Shaping a minibinder against 3-deoxy-manno-octulosonate cytidylyltransferase

A phenylalanine ends the target chain shown here, offering a binder both an aromatic ring and backbone oxygens. It belongs to 3-deoxy-manno-octulosonate cytidylyltransferase from the Bacteroidota/Chlorobiota group, and the site includes the short helix before it and several nearby loops. Our binder is a helical protein of 66 residues. All structures and binding effects described here are computed, and none has been measured in an experiment.

Target sequence: MNILAIIPSRYASTRFPGKPLVMINGKTMIRNVYERVSKIVDNVIIATDDYRIENEAKSFNANYVMTSTEHKSGTDRCAEALLIYEKQTNKKFDAVINIQGDEPFIESEHIEKVLNVIKQKQTQIASLVKEINNNEDVFNPDKPKVIINKNNNAIYFSRSPIPYIRDTKKEEWHLKNKFFKHIGIYAYKSNILLEITKLQQSILEKAESLEQNRWIENGYTITIDYTKRESLSIDTEEDLKKALNF

Starting binder: SDEEISRFFNELLRHAKKGSRDAIALLMFLYVRAKRKGRLTEENRKKFLAFVKKNDFEETLKEFEQ

In silico complex, binder last:
Amino acid sequence: MNILAIIPSRYASTRFPGKPLVMINGKTMIRNVYERVSKIVDNVIIATDDYRIENEAKSFNANYVMTSTEHKSGTDRCAEALLIYEKQTNKKFDAVINIQGDEPFIESEHIEKVLNVIKQKQTQIASLVKEINNNEDVFNPDKPKVIINKNNNAIYFSRSPIPYIRDTKKEEWHLKNKFFKHIGIYAYKSNILLEITKLQQSILEKAESLEQNRWIENGYTITIDYTKRESLSIDTEEDLKKALNF
Amino acid sequence: SDEEISRFFNELLRHAKKGSRDAIALLMFLYVRAKRKGRLTEENRKKFLAFVKKNDFEETLKEFEQ
């Protein structure tokens, strides 16, 4: 199976402009991610719309593609990048793994588990969950909960606590039932990636602000594996700069 | 100053205990950096390692140490 890792990366953001280029341990954030992923996946590219990130990719001889400035999601950028890179290299890839550019310490286990799931013949889309071990996370709308069927396919993702635990105090829900939160890493079969990025934004997607509900609502399956490790990212410019100045 | 490092460390630890993924990442990074520079107090080292053990972050910490 030929797998392409794509690191969608843009310079502009409202919270942390230029985040991909911030220096961490003598290397840019995007370089740290690229090099860490390259230890696991043979084919890795950066997908960007900004010349400053392009120049950084060139500086350490990374493979990259320039993509449209109009993309609203990393998923859409990954789909375009796949097509451009296949055309440029005359290679075909059976699957894509989408790697967030703001996780310079990304867990190798997360990459490996998602890759193992997408290699299964019937898998369309692969992702991860982690068991919730505290009450705060059950009710935290920033940590999407996932219900999973007996075939390890996701039934639904919600910012609300799901399932409802009848006749139990809310502070005890996590003790009476297993709850799972989404770990937001994805792999896709390449044809599925191209299909799902043509779908219109859906009702459940809008209501939850969760893109993956568009895919489920349209009958695509997301096959889940389990991890005990957190997905960690660097989001706060002020705190990162403070940590770097020590 | 070492006092500023310790204050920031404890601030990050407080948020990390509440489950902030950003604070957990920054705490791991700060720990490794402060340890390498010899600026980590024994008290903060013990607090950090207790947090790591309680939350099963031992393998995660190894990723930051590379």

Each round mutates the best design so far and is compared with it.

1. What happens when Arg33Leu removes a positive charge from the binder's second helix? The mutation is predicted to impair binding, so arginine stays. Arg33 lies against the target's Leu244 and hydrogen-bonds to the backbone of Leu244 and Phe246. Leucine's side chain cannot make those bonds, a likely cost, although the variant cannot be placed reliably enough to check.

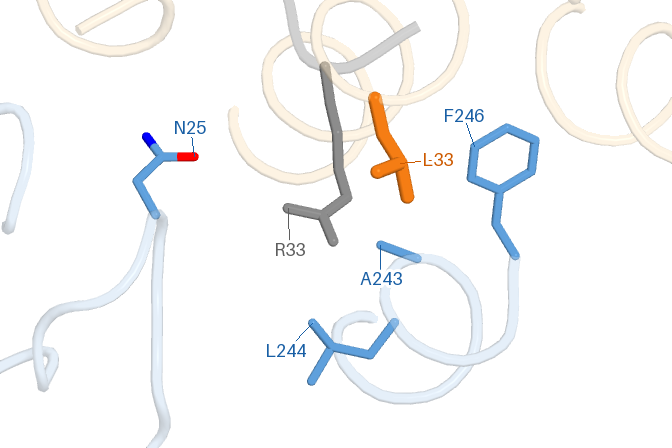
Arg33Leu near target Leu244 and Phe246, with the old side chain gray, the new one orange and target residues blue. Here and below, any dashes link polar atoms that lie close in one sampled model; the text counts only contacts that most of the models share.

2. Can Leu26Ile, which only moves a branch point in the second helix, make a difference? The calculation favors it, and it is carried forward. Both isomers touch the target's Asp239 and Leu240, but binder Leu30 now also meets target Ala243. The altered shape may let the helix settle more snugly.

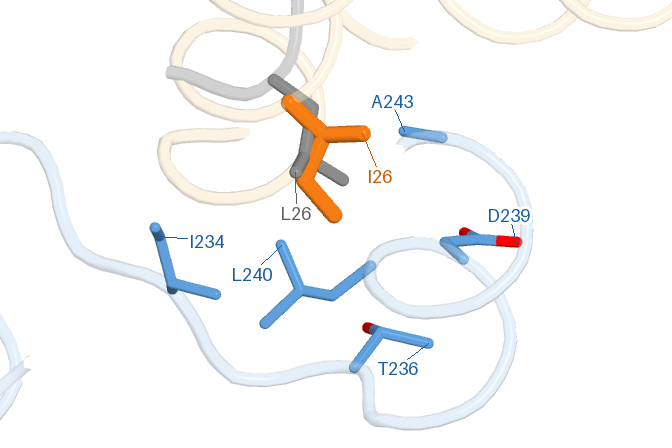
Leu26Ile beside target Asp239, Leu240 and Ala243.

3. How does Glu63Leu fare in the fourth helix? It is predicted to improve binding and is kept. Glutamate forms a salt bridge with the target's Arg36, whereas leucine rests against Phe105 and Glu107, and binder Gln66 picks up a hydrogen bond to that arginine. Covering nonpolar surface here seems to be worth more than the charge pair.

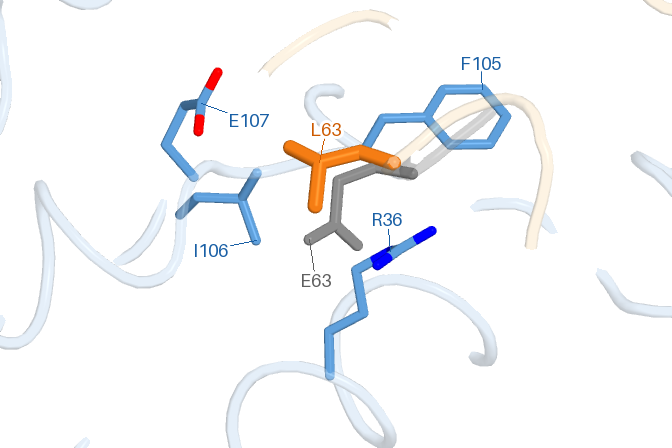
Glu63Leu among target Arg36, Phe105 and Glu107.

4. What does a larger side chain do in the second helix, with Ala25Leu? It is strongly disfavored by the calculation, and alanine remains. Ala25 only grazes the target's Leu232, Ser233 and Ile234. The variant has no dependable bound arrangement, but a plausible reading is that leucine needs more room than this loop allows.

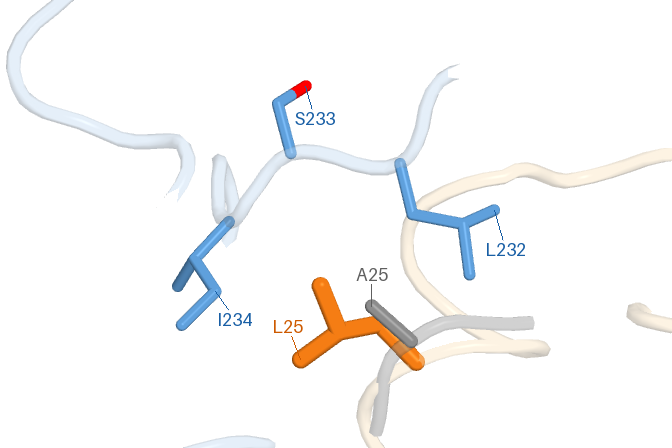
Ala25Leu facing target Leu232, Ser233 and Ile234.

5. Suppose Phe57Asp trades a ring for an acid in the fourth helix: what follows? Binding is predicted to be greatly impaired, so the mutation is dropped. Phe57 leans on the target's Glu230, while the variant's placement is uncertain. Aspartate would offer less surface and bring two negative charges together, and either could hurt.

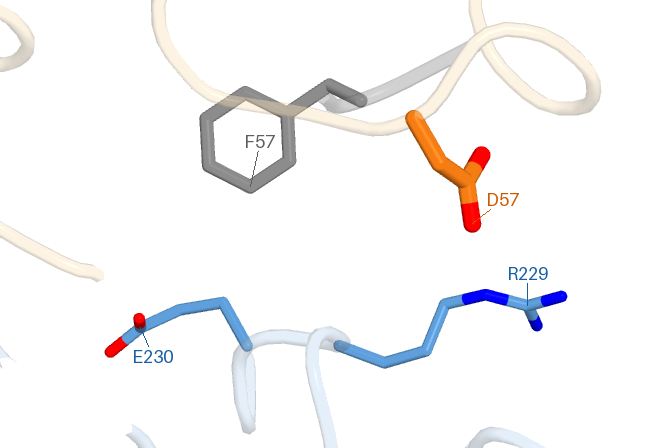
Phe57Asp, overlaid on the earlier design's pose, near target Arg229 and Glu230.

6. What about a positive charge there, joined by a first-helix change, in Phe8Asn/Phe57Arg? The calculation strongly disfavors the pair, and both rings stay. Binder Phe8 covers the target's Asp239, Lys242 and Ala243, and binder Phe57 meets target Glu230. Losing two broad contacts is a likely cause, but there is no trustworthy complex to inspect, and the cost cannot be divided between the mutations.

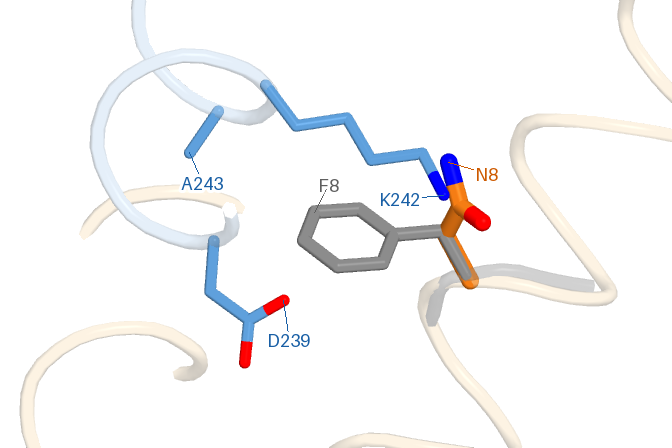
Phe8Asn, overlaid on the earlier design's pose, near target Asp239, Lys242 and Ala243.

7. How does the second helix take Ala34Leu? This mutation is favored by the calculation and joins the best design so far. Alanine sits against the target's Phe246, yet the larger leucine only brushes it. The contacts do not explain the gain.

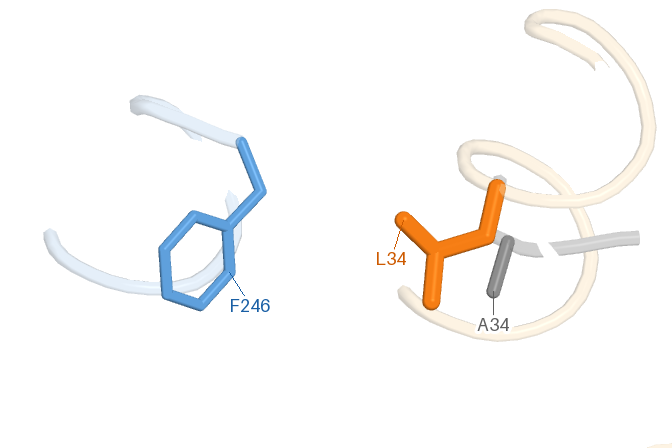
Ala34Leu next to target Phe246.

8. What comes of Ile5Ala/Leu63Lys, in the first and fourth helices? Together they are predicted to impair binding, and neither is kept. Ala5 still touches the target's Phe246, now joined by binder Glu4 and Arg33. Lys63 reaches target Arg36 and forms a salt bridge with Glu107, but loses leucine's contact with Phe105 and its backbone hydrogen bond to Arg36. The new charge pair may not repay those losses, though the smaller residue at position 5 could also be responsible.

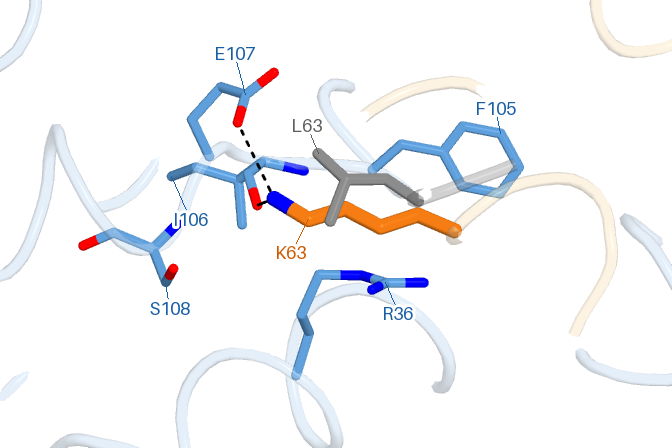
Leu63Lys among target Arg36, Phe105 and Glu107.

9. Does Met28Leu, in the second helix, shift the balance? Predicted binding is essentially unchanged, so methionine stays. Either side chain makes only glancing contact with the target's Leu232, which may be why the exchange matters so little.

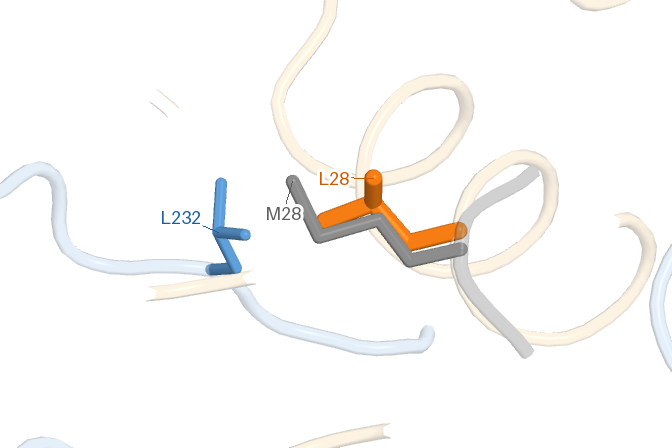
Met28Leu near target Leu232.

10. What of its neighbor, with Phe29Leu? The calculation favors the smaller residue, and we carry it forward. The ring contacts the target's Ile24, Ala243 and Leu244, while leucine meets Phe105. Binder Arg33 gains contact with target Phe246, although hydrogen bonds from binder Arg33 to target Ala243 and from binder Leu63 to target Arg36 disappear. Leucine may simply suit the shape of this nonpolar patch better.

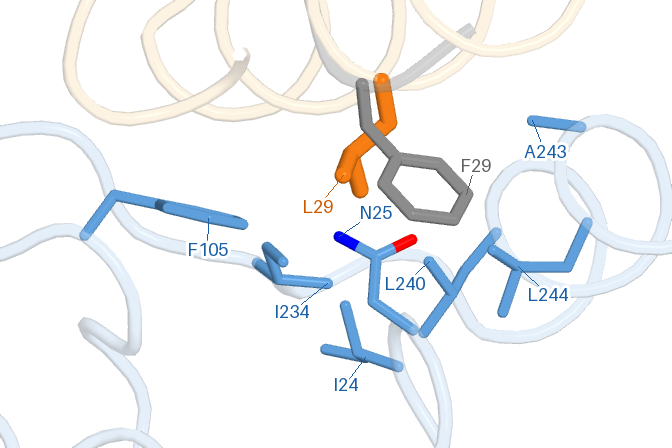
Phe29Leu among target Ile24, Phe105, Ala243 and Leu244.

11. Where does Lys18His/Asp22Met, spanning the first two helices, take us? It is predicted to impair binding severely and is set aside. Binder Asp22 hydrogen-bonds to the backbone of the target's Asp235 and Thr236, and to the Thr236 side chain; methionine merely rests against Thr236. At position 18, lysine skims target Glu136 and Lys143, and histidine only Glu136. The lost hydrogen bonds are the likelier cause, but this round does not isolate them.

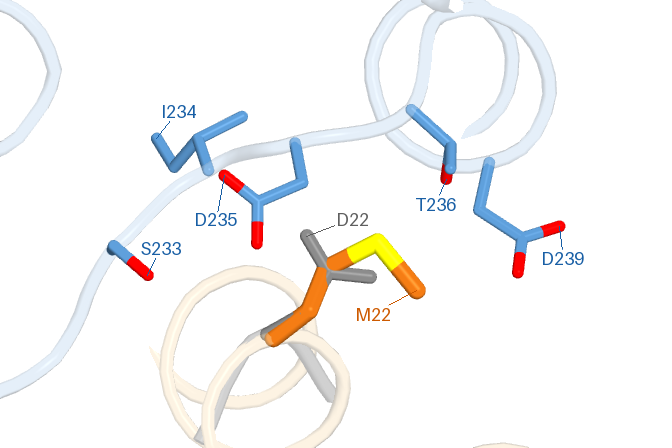
Asp22Met beside target Asp235, Thr236 and Asp239.

12. How does leucine compare with the first helix's ring, in Phe8Leu? It is disfavored by the calculation, so Phe8 remains. Leucine keeps the target's Lys242 and Ala243 but misses Asp239 and Phe246. Binder Leu12 and Leu34 take up those contacts, and binder Arg33 shifts a hydrogen bond from the backbone of target Phe246 to that of Ala243. One broad ring seems to span this surface better.

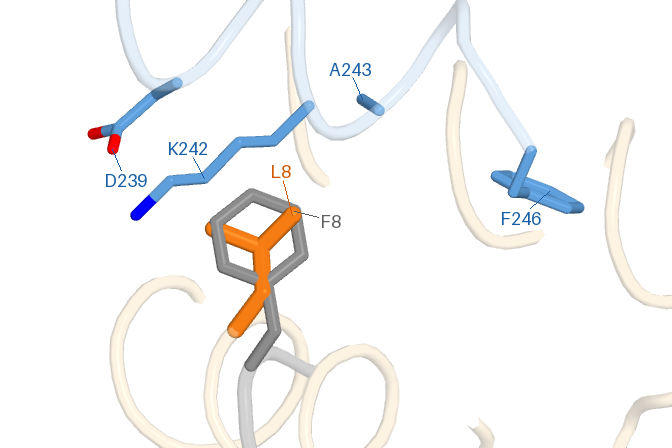
Phe8Leu against target Asp239, Lys242, Ala243 and Phe246.

13. What should we expect from His15Lys/Ile24Thr, in the first and second helices? The pair is predicted to improve binding, and both are kept. His15 has no lasting partner on the target, whereas Lys15 forms a salt bridge with its Asp239. Thr24 preserves isoleucine's contact with target Leu232, which binder Met28 now also presses against. The salt bridge is an appealing explanation, but neither mutation is tested alone.

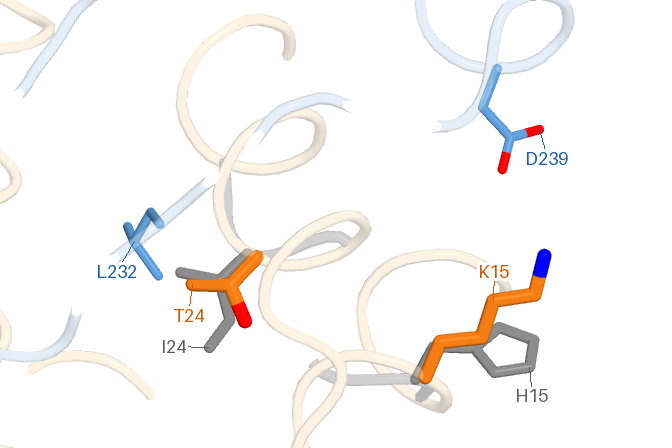
Ile24Thr and His15Lys with target Leu232 and Asp239.

14. What if Asp22Gly removes a second-helix side chain altogether? The calculation disfavors it, and aspartate stays. Glycine escapes the nearby negative charges of the target's Asp235 and Asp239, but forfeits the hydrogen bonds to Asp235 and Thr236, leaving faint contact with Ser233 and Asp235. Binder Arg21 also moves its hydrogen bond from the backbone of target Ser231 to that of Asp142. Aspartate's bonds appear to outweigh the repulsion, and glycine may also loosen the helix.

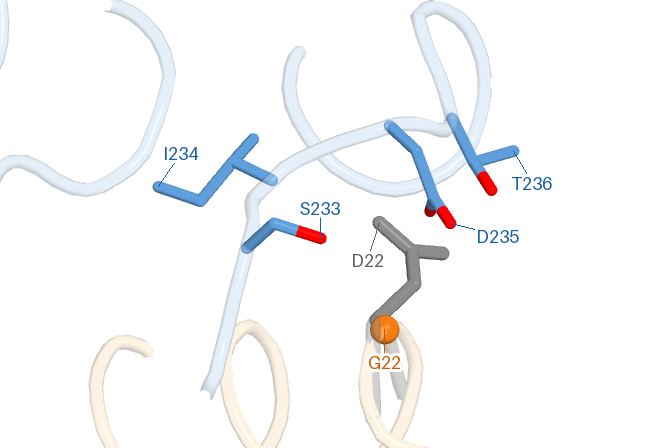
Asp22Gly beside target Ser233, Asp235 and Thr236.

15. How does an aromatic ring do in the fourth helix, with Leu63Phe? It is predicted to impair binding, so leucine is retained. The ring lies against the target's Arg36 and gives up Phe105 and Glu107. Binder Arg21 gains a hydrogen bond to target Ser233, and binder Phe57 reaches target Leu232, apparently without compensating. Of the residues tried at position 63, only leucine settles against target Phe105, which may explain its advantage.

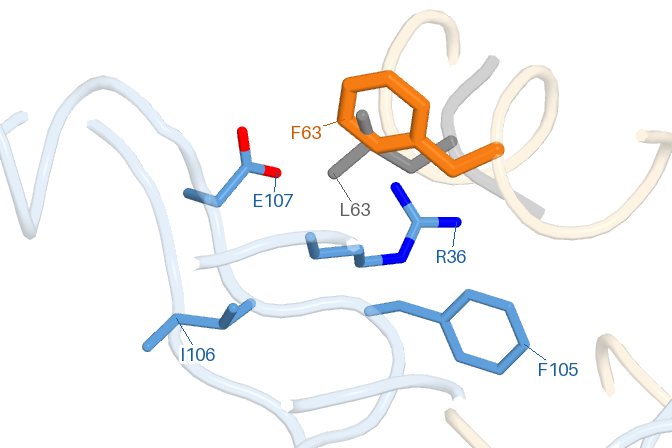
Leu63Phe among target Arg36, Phe105 and Glu107.

The best design overall comes from round 13 and carries His15Lys/Ile24Thr/Leu26Ile/Phe29Leu/Ala34Leu/Glu63Leu. The calculation strongly favors it over the start and models its interface with confidence.

Final binder: SDEEISRFFNELLRKAKKGSRDATAILMLLYVRLKRKGRLTEENRKKFLAFVKKNDFEETLKLFEQ

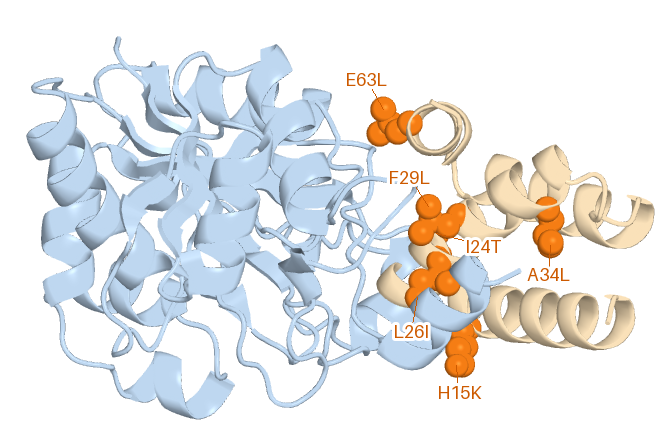
The final complex, with the target pale blue, the binder pale orange and side chains that differ from the start as orange spheres.

What, then, does this target want? Around its terminal helix and Phe246, the predictions favor nonpolar binder residues of particular shapes: phenylalanine at 8, isoleucine at 26 and leucine at 29, supported by Ile5 and Leu30. They also prefer leucine at 34, for reasons the contacts leave open. On the binder's fourth helix, they favor Leu63 against target Phe105 and Phe57 against target Glu230.

Among polar residues, they favor those that hydrogen-bond to the target's backbone: binder Asp22 at Asp235 and Thr236, and binder Arg33 at Leu244 and Phe246. Binder Lys15, facing target Asp239, is favored at least in company with Thr24. The predictions argue against bulk at binder position 25, an acid at 57, giving up the ring at 8, removing the hydrogen-bonding groups at 22 or 33, and charged or aromatic replacements for the leucine at 63.